Mutating an antibody Fv against an HscB domain

The target is a co-chaperone HscB C-terminal oligomerisation domain-containing protein from Guyparkeria sp. SCN-R1.

Target sequence: MRDDVKEFKARIGMARAAQSGPPEDELRARIESDPTDCEAREALAAKLAIRNDIEGALEQNYQIMLRDRSYNEDAGRRGLIDLFEMLGDSHPLTRQYRRKMFGLLH

Starting Fv, each chain numbered sequentially: VH: QVQLKQSGPGLVQPGGSLSITCTVSGFSLTSSGVHWVRQSPGKGLEWLGVIWDDGTTVYNTPFTSRLSINKDNSKSQVFFKMNSLQSNDTAIYYCARDSEEELLVLDYWGQGTLVTVSA VL: DIQMTQSPVILSVSPGERVSFSCRASQSIGDYVHWYQQRTNGSPRLLIKYAKVLESGIPSRFSGSGSGTDFTLSINSVESEDIADYYCQQNLLKPVTFGAGTKLELK

This is the structural model for those sequences.
């Protein structure tokens, strides 16, 4: 049984990040000009999650891990784990991204 | 009902090759991946690699140059081959099923194959 | 690699006692920790998945707890059949890694 308090706190954090950040098209432009802009990727992931684009949110967090594993206290890893907890372990997207995440070198 | 049966023990000379066949029953190799893990006094339980249900493989980095995992879905067999064995490769080698419901959880294990590399 | 550190190396207990096994991850891994039992001359046997979820067929005296870096396996009343080595394993990042194990023995 997953920790419901942990999931609830993750949902609050994503909602706050989505409300306070730049608009989505501005974040995408920043990432296009600098693919290593993990601050923009983190903010975009939150906005995507709130509007229920979970695959997009997963991809942004995965890209953070690829480009800067230690960014903001392992934010990419933490974001992926939060989304897996929301989806459940048997969800196709969870399985897909866990395989992708498992393939990353340390 | 789920079973993984491994080919018997092996004696390998230094520099030689190891081949182990893992024959599975009670599940399909098209539904689950199979992992290989070895156990030795020096390094304990050490993950070697996996062959996924779709046939793709992932190897632990120190072994990528000398390890090959293949399978034959119709025969329910997974083949483990490792080259260039040395004395520190002496271990019990296991195959284990990747759980059908959870990824990278090893829910059923073979009986183990003792491999001795003579000095 | 994510290191999994188990302590103590050996636990000596009497039947009926409560015992706890400690496992610490070198990096935060959420609940992606699993516990295995290995009896003498046996293969590892999955006990607990995702830190807390008891595998089907495992006695309810086994339980797990923890998240992040610190994880605990507990047996609330040890039975003679529980004499074995116990291993934790993480599966969040490649390579899969195991702790060195804790041996449970009877006094």
């Amino acid at each position: 049984m997953r920790d419901d308090v942990k999931e609830f706190k993750a949902r609050i954090g994503m909602a706050r990040a989505a409300q306070s950040g730049p608009p989505e098209d501005e974040l995408r432009a920043r990432i296009e000009s600098d693919p290593t802009d993990c601050e923009a990727r983190e903010a975009l992931a939150a906005k995507l999650a709130i509007r229920n684009d979970i695959e997009g949110a997963l991809e942004q967090n995965y890209q953070i891990m690829l480009r800067d594993r230690s960014y903001n206290e392992d934010a990419g890893r933490r974001g992926l784990i939060d989304l897996f907890e929301m989806l459940g372990d048997s969800h196709p997207l969870t399985r897909q991204y866990r395989r992708k995440m498992f393939g990353l070198l340390h | 009902q789920v079973q993984l049966k491994q080919s018997g023990p092996g004696l390998v000379q230094p520099g030689g090759s190891l081949s182990i066949t893992c024959t599975v029953s009670g599940f399909s190799l098209t539904s689950s991946g199979v992992h290989w893990v070895r156990q030795s006094p020096g390094k304990g339980l050490e993950w070697l690699g996996v062959i996924w249900d779709d046939g793709t493989t992932v190897y632990n980095t120190p072994f990528t140059s000398r390890l090959s995992i293949n399978k034959d879905n119709s025969k329910s067999q997974v083949f483990f081959k490792m080259n260039s064995l040395q004395s520190n490769d002496t271990a019990i080698y296991y195959c284990a099923r990747d759980s059908e419901e959870e990824l990278l959880v090893l829910d059923y294990w073979g009986q183990g194959t003792l491999v001795t590399v003579s000095a | 690699d994510i290191q999994m550190t188990q302590s103590p190396v050996i636990l000596s207990v009497s039947p009926g006692e409560r015992v706890s096994f400690s496992c610490r991850a070198s990096q935060s891994i959420g609940d992606y920790v699993h516990w295995y039992q290995q009896r003498t001359n046996g293969s590892p046997r999955l006990l607990i998945k995702y830190a807390k979820v008891l595998e089907s067929g495992i006695p309810s005296r086994f339980s797990g707890s923890g998240s992040g870096t610190d994880f605990t396996l507990s047996i609330n009343s040890v039975e003679s059949e529980d004499i074995a080595d116990y291993y934790c394993q993480q599966n969040l990042l490649k390579p899969v890694t195991f702790g060195a194990g804790t041996k449970l023995e009877l006094k």

Every structure and effect reported here comes from computational prediction, not from measurement.

The mutant carrying VH L103Y and VL S28T/L92N/L93F is predicted to fall far short of the starting design in binding. Originally, VH L103 lies against target R95, R98 and R99, and VL L92 against target R77, I81 and M101. The mutant cannot be placed reliably, so its contacts are unknown and no single mutation can be blamed.

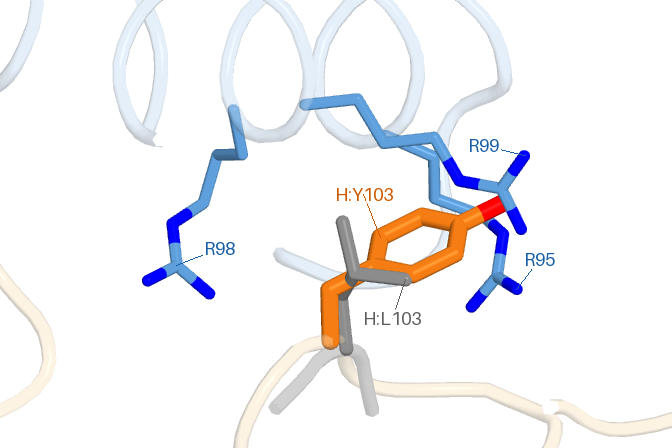
VH L103Y overlaid on the earlier pose near target R95, R98 and R99, with the old side chain gray, the new one orange and target residues blue. Throughout, dashed lines are the polar contacts of just the one model drawn; the discussion ignores those that don't recur across predictions.

The verdict on VL D31E is unchanged predicted binding. In CDR-L1, the aspartate forms a salt bridge with target R2 but sits near the like-charged E85. The longer glutamate pairs with target K6 instead, apparently an even trade, and the starting design remains the current lead.

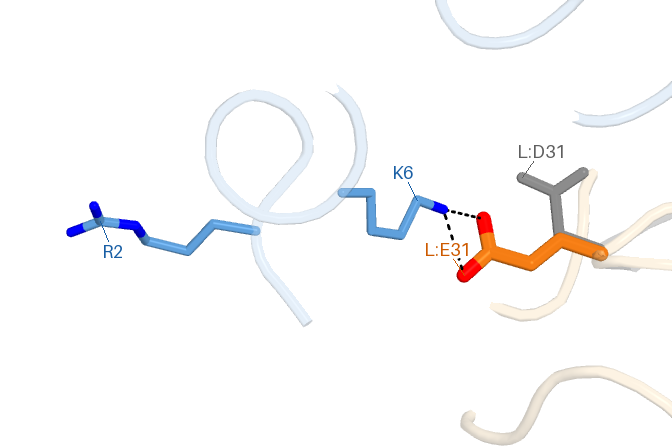
VL D31E with target R2 and K6.

Against the target, VH E101Q makes for an unchanged binder in the model. This CDR-H3 side chain only grazes target S90 and R95, with or without its charge, so there is probably little to gain or lose.

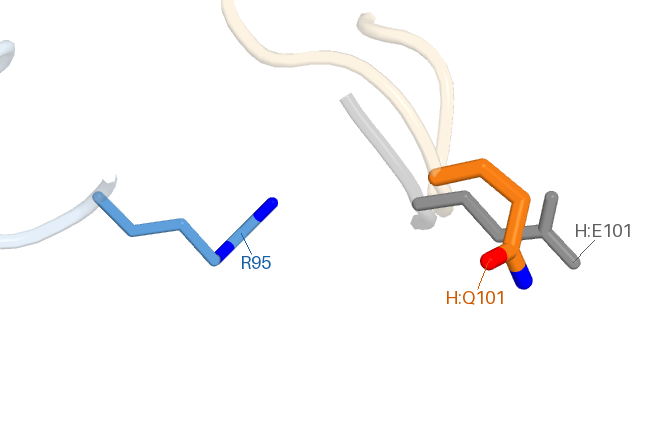
VH E101Q with target R95.

Carrying VL S28N, the Fv is predicted to match the current lead. Serine and asparagine both hydrogen-bond to target R77 through the backbone, which may explain why the swap is tolerated.

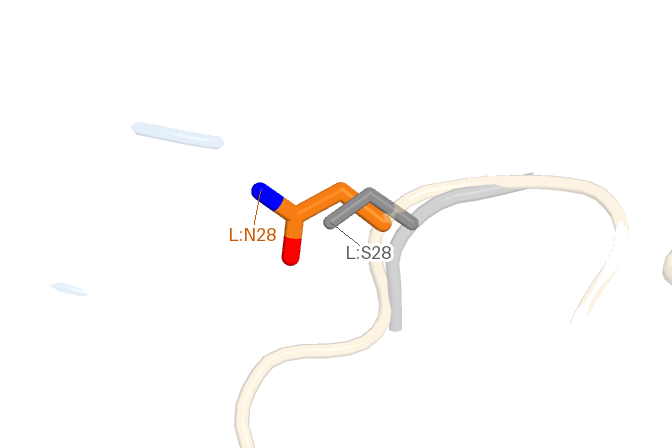
VL S28N, with no target residue close enough to draw.

The verdict on VH L104F with VL S28T/G30S/L93I is reduced predicted binding. In the current lead, VH L104 rests against target F102, while VL G30 and L93 only brush the target. The mutant has no dependable modelled pose, so contacts cannot explain the loss.

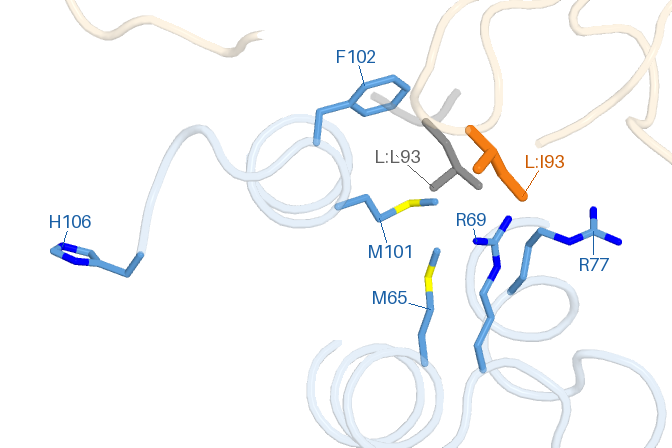
VL L93I with target M65, R69, R77, M101, F102 and H106.

Against the target, VH T56D makes for a better predicted binder. The CDR-H2 threonine has no steady contact, whereas aspartate forms a salt bridge with target R99. VH D54 also gains one, joining VH D53. Surrounding this arginine with negative charge seems to outweigh the loss of a backbone hydrogen bond from VH L103 to target R98. This mutant becomes the current lead.

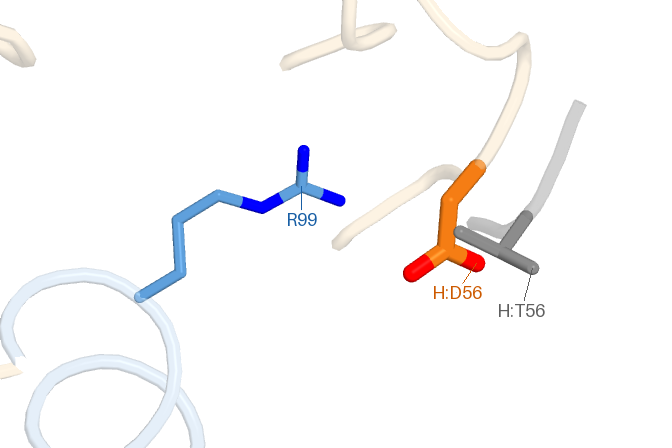
VH T56D with target R99.

With VL N91D, the Fv is expected to bind about as well as the current lead. This CDR-L3 position keeps its backbone hydrogen bond to target R98 and adds a salt bridge to it. VL L93 loses contact with target M101, however, which may offset the gain.

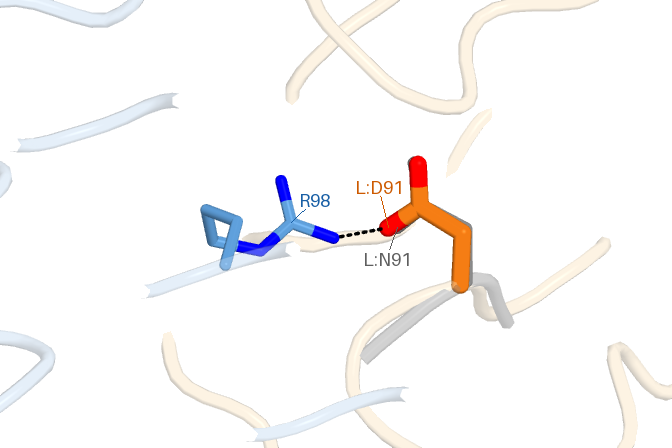
VL N91D with target R98.

The verdict on VL N91L is unchanged predicted binding. Leucine keeps the same backbone bond to target R98. Since amide, acidic and hydrophobic side chains fare alike here, the backbone probably matters more in this background. Neither substitution is kept.

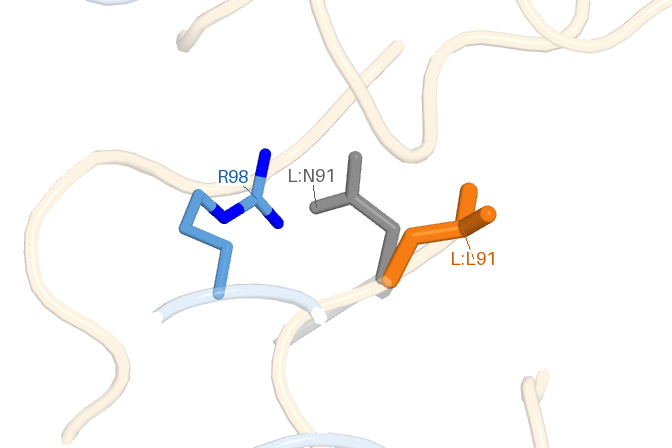
VL N91L with target R98.

Against the target, VH E100N/L103V with VL D31K/N91D makes for a better binder in the model. VL K31 gives up the aspartate's salt bridges to target R2 and K6, escapes repulsion from E85 and pairs with D89. VL D91 forms a salt bridge with target R98, and the backbones of VL K94 and target F102 become hydrogen-bonded.

Meanwhile, VH N100 loses a backbone bond to target R95, and the smaller VH V103 keeps only the leucine's contact with R95. Better charge matching is a plausible cause of the gain, but VL N91D alone was neutral and the others are not isolated. The whole set enters the current lead.

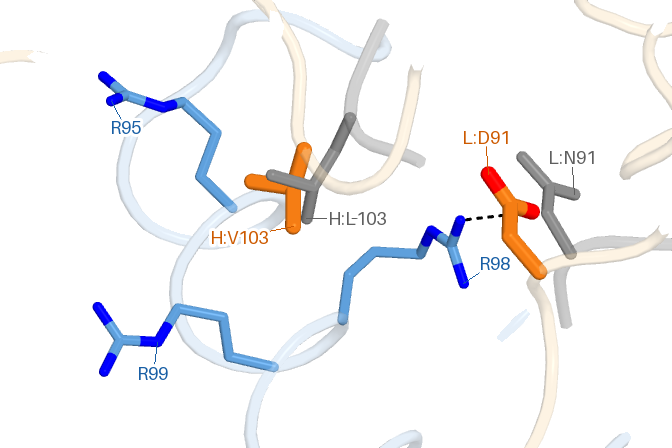
VH L103V and VL N91D with target R95, R98 and R99.

The mutant carrying VH N100E and VL K31D/D91M/L92Y is predicted to bind far more weakly than the current lead. VH E100 and VL D31 recover their earlier contacts, including the repulsion from target E85, while VL M91 hardly reaches target R98. VL Y92 hydrogen-bonds to target R77 but loses M101. Both poorer charge pairing and disturbed packing could contribute.

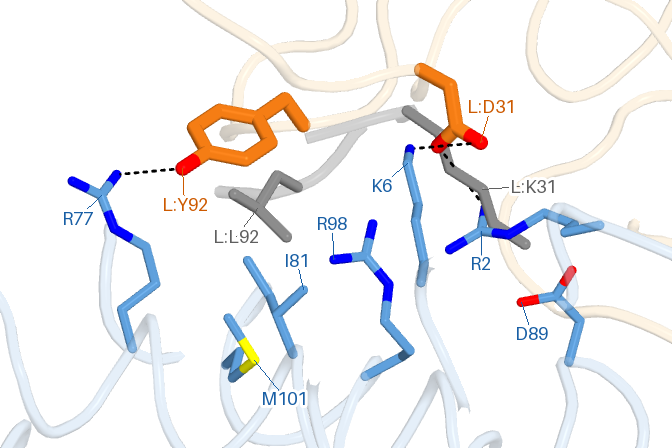
VL L92Y and K31D with target R2, K6, R77, I81, D89, R98 and M101.

The verdict on VH D53S/D56G with VL Y50S/D91G is sharply reduced predicted binding. VH D53 loses its salt bridge to target R99, and VL D91 its salt bridge to target R98. VL S50 scarcely reaches target D89, which the tyrosine lay against, and VH position 56 goes from marginal contact to none that is steady. Removing so much charge and surface together is the likely cost.

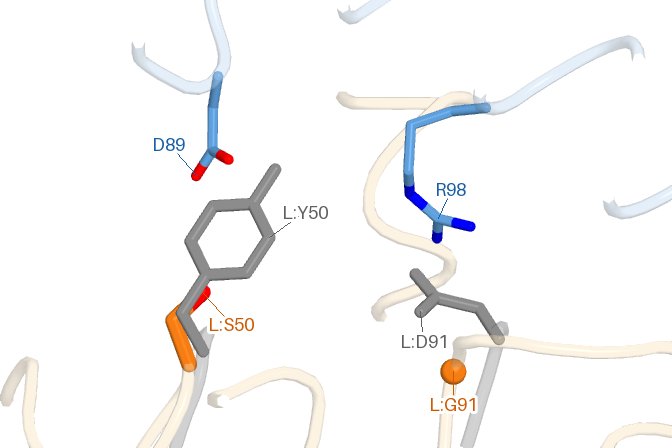
VL D91G and Y50S with target D89 and R98.

Against the target, VL K94F makes for a worse predicted binder. The lysine lies along target F102 and shares a backbone hydrogen bond with it. Phenylalanine extends the contact to target L105 and H106 but loses that bond, suggesting that extra nonpolar surface does not make up for well-aligned backbones.

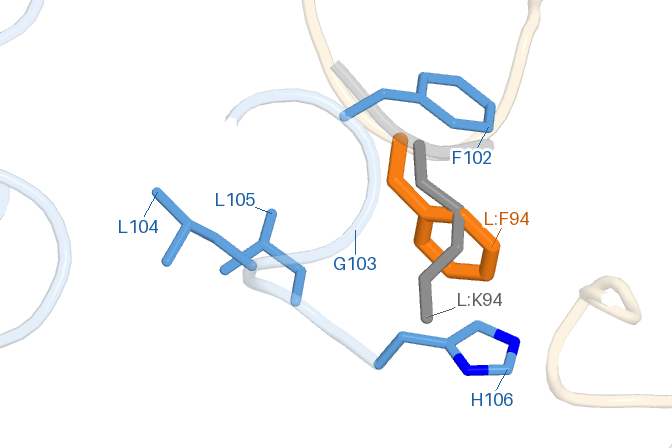
VL K94F with target F102, G103, L104, L105 and H106.

Carrying VH L104Y, the Fv falls far behind the current lead in predicted binding. Tyrosine retains the leucine's contact with target F102 and adds R98. Yet backbone bonds disappear between VH E101 and target S90 and between VL K94 and target F102. The ring may be too bulky, consistent with the earlier loss in the mutant containing VH L104F.

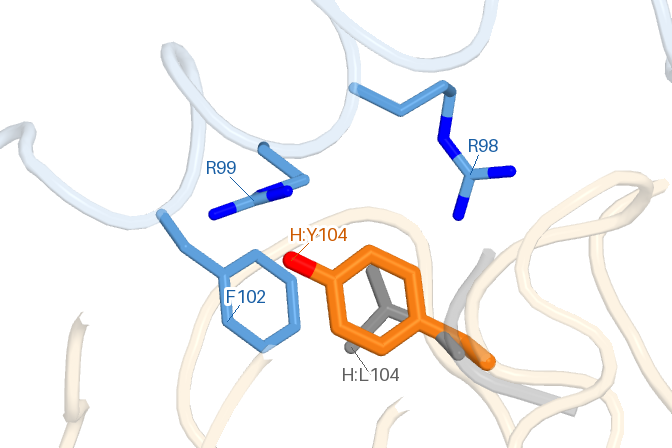
VH L104Y with target R98, R99 and F102.

The verdict on VH D56T/V103L with VL D91M/L93Y is reduced predicted binding. The restored VH T56 and L103 hydrogen-bond to target R99 and R98, respectively, but VL M91 cannot form the salt bridge to R98. VL Y93 shifts from target M101 to R77, while VL Q27, S28 and L92 all lose their hold on that arginine. The tyrosine may displace its neighbours, though it is not tested alone.

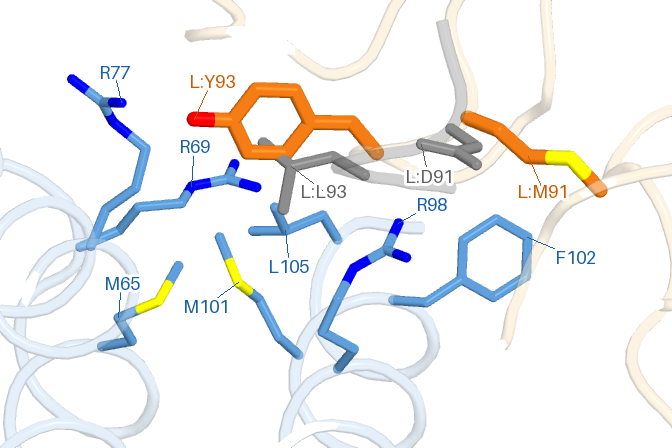
VL L93Y and D91M with target M65, R69, R77, R98, M101, F102 and L105.

Against the target, VL V96S makes for a better binder in the model. Serine, like valine, touches target F102, and VH L104 gains contact with target R98. A smaller side chain may let the loops settle more closely, but the contacts explain little. The mutation joins the current lead.

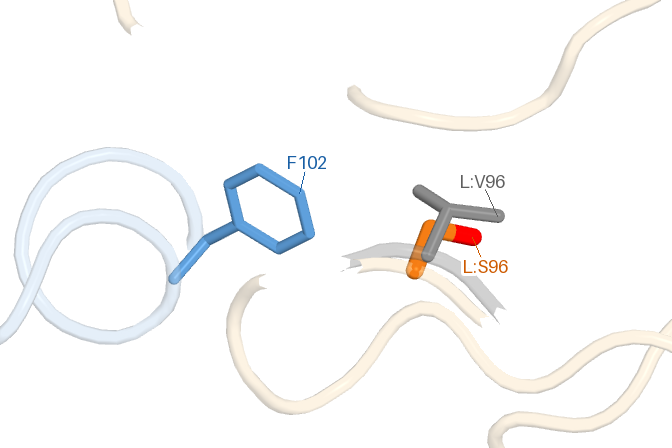
VL V96S with target F102.

With VH E102H, the Fv is predicted to equal the current lead. The glutamate lies against target D89, which histidine only skims, and VH E101 loses its backbone bond to target S90. Relief from like charges may balance these losses. The mutation is not kept.

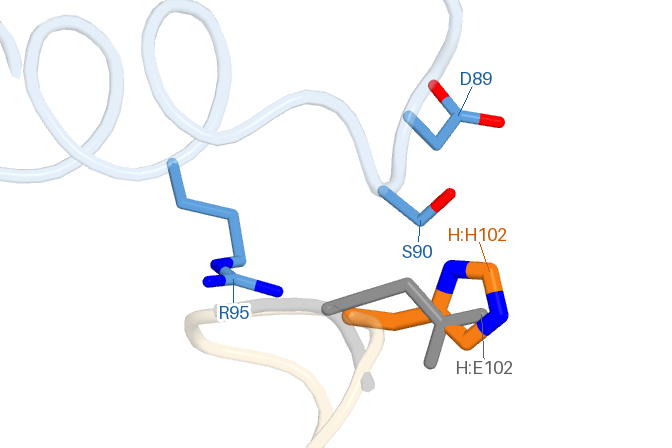
VH E102H with target D89, S90 and R95.

The verdict on VL L92Y is greatly reduced predicted binding. Leucine fits against target R77, I81 and M101, whereas tyrosine loses M101. VL L93 loses M101 too, and VL Q27 and S28 lose their hydrogen bonds to target R77. The larger ring appears to disrupt the whole patch, and could account for much of the earlier loss in the combination containing it.

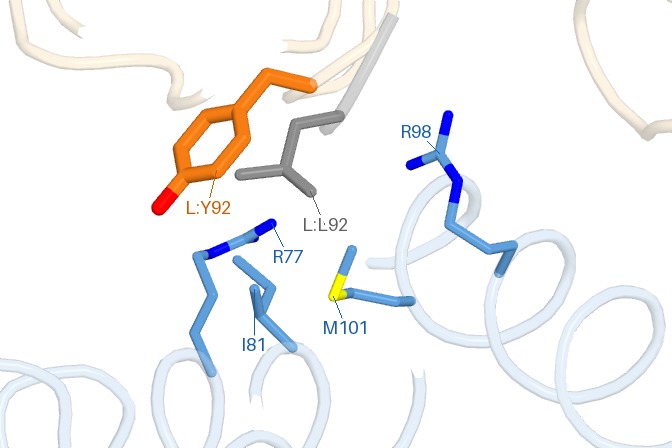
VL L92Y with target R77, I81, R98 and M101.

The best design overall carries VH T56D/E100N/L103V and VL D31K/N91D/V96S. It has a confidently modelled interface and is predicted to bind far better than the starting Fv.

Final sequence: VH: QVQLKQSGPGLVQPGGSLSITCTVSGFSLTSSGVHWVRQSPGKGLEWLGVIWDDGDTVYNTPFTSRLSINKDNSKSQVFFKMNSLQSNDTAIYYCARDSNEEVLVLDYWGQGTLVTVSA VL: DIQMTQSPVILSVSPGERVSFSCRASQSIGKYVHWYQQRTNGSPRLLIKYAKVLESGIPSRFSGSGSGTDFTLSINSVESEDIADYYCQQDLLKPSTFGAGTKLELK

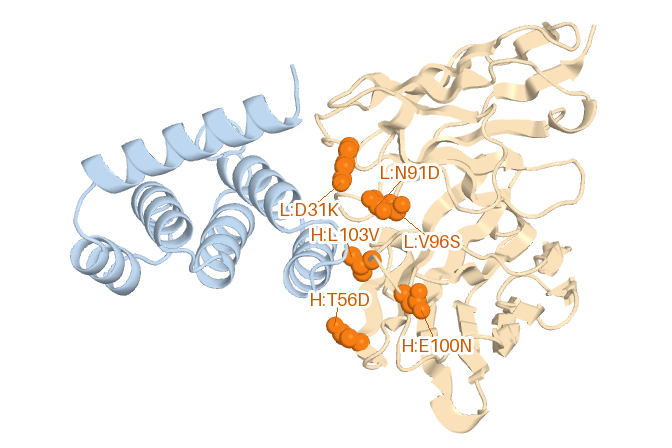
The final complex, with the target pale blue, the binder pale orange and side chains that differ from the start as orange spheres.

The predictions favor a binder that matches this target's charges locally. Target R99 is best met by aspartates at VH 53, 54 and 56. Target R98 takes a backbone hydrogen bond from VL 91, where aspartate adds a salt bridge but brings no gain alone. The acidic target E85 and D89 pair with lysine at VL 31, a choice supported only in combination.

Around the target's nonpolar residues, the predictions favor modest size: leucine at VL 92 against I81 and M101, and leucine at VH 104 and serine at VL 96 beside F102, which also meets VH W47. They favor preserving the backbone bond from VL K94 to target F102 and the hydrogen bonds from VL Q27 and S28 to target R77, while VH 101 and 102 tolerate the changes tried. They argue against stripping several acidic side chains at once, and against tyrosine at VL 92 or VH 104 and phenylalanine at VL 94, each of which costs hydrogen bonds.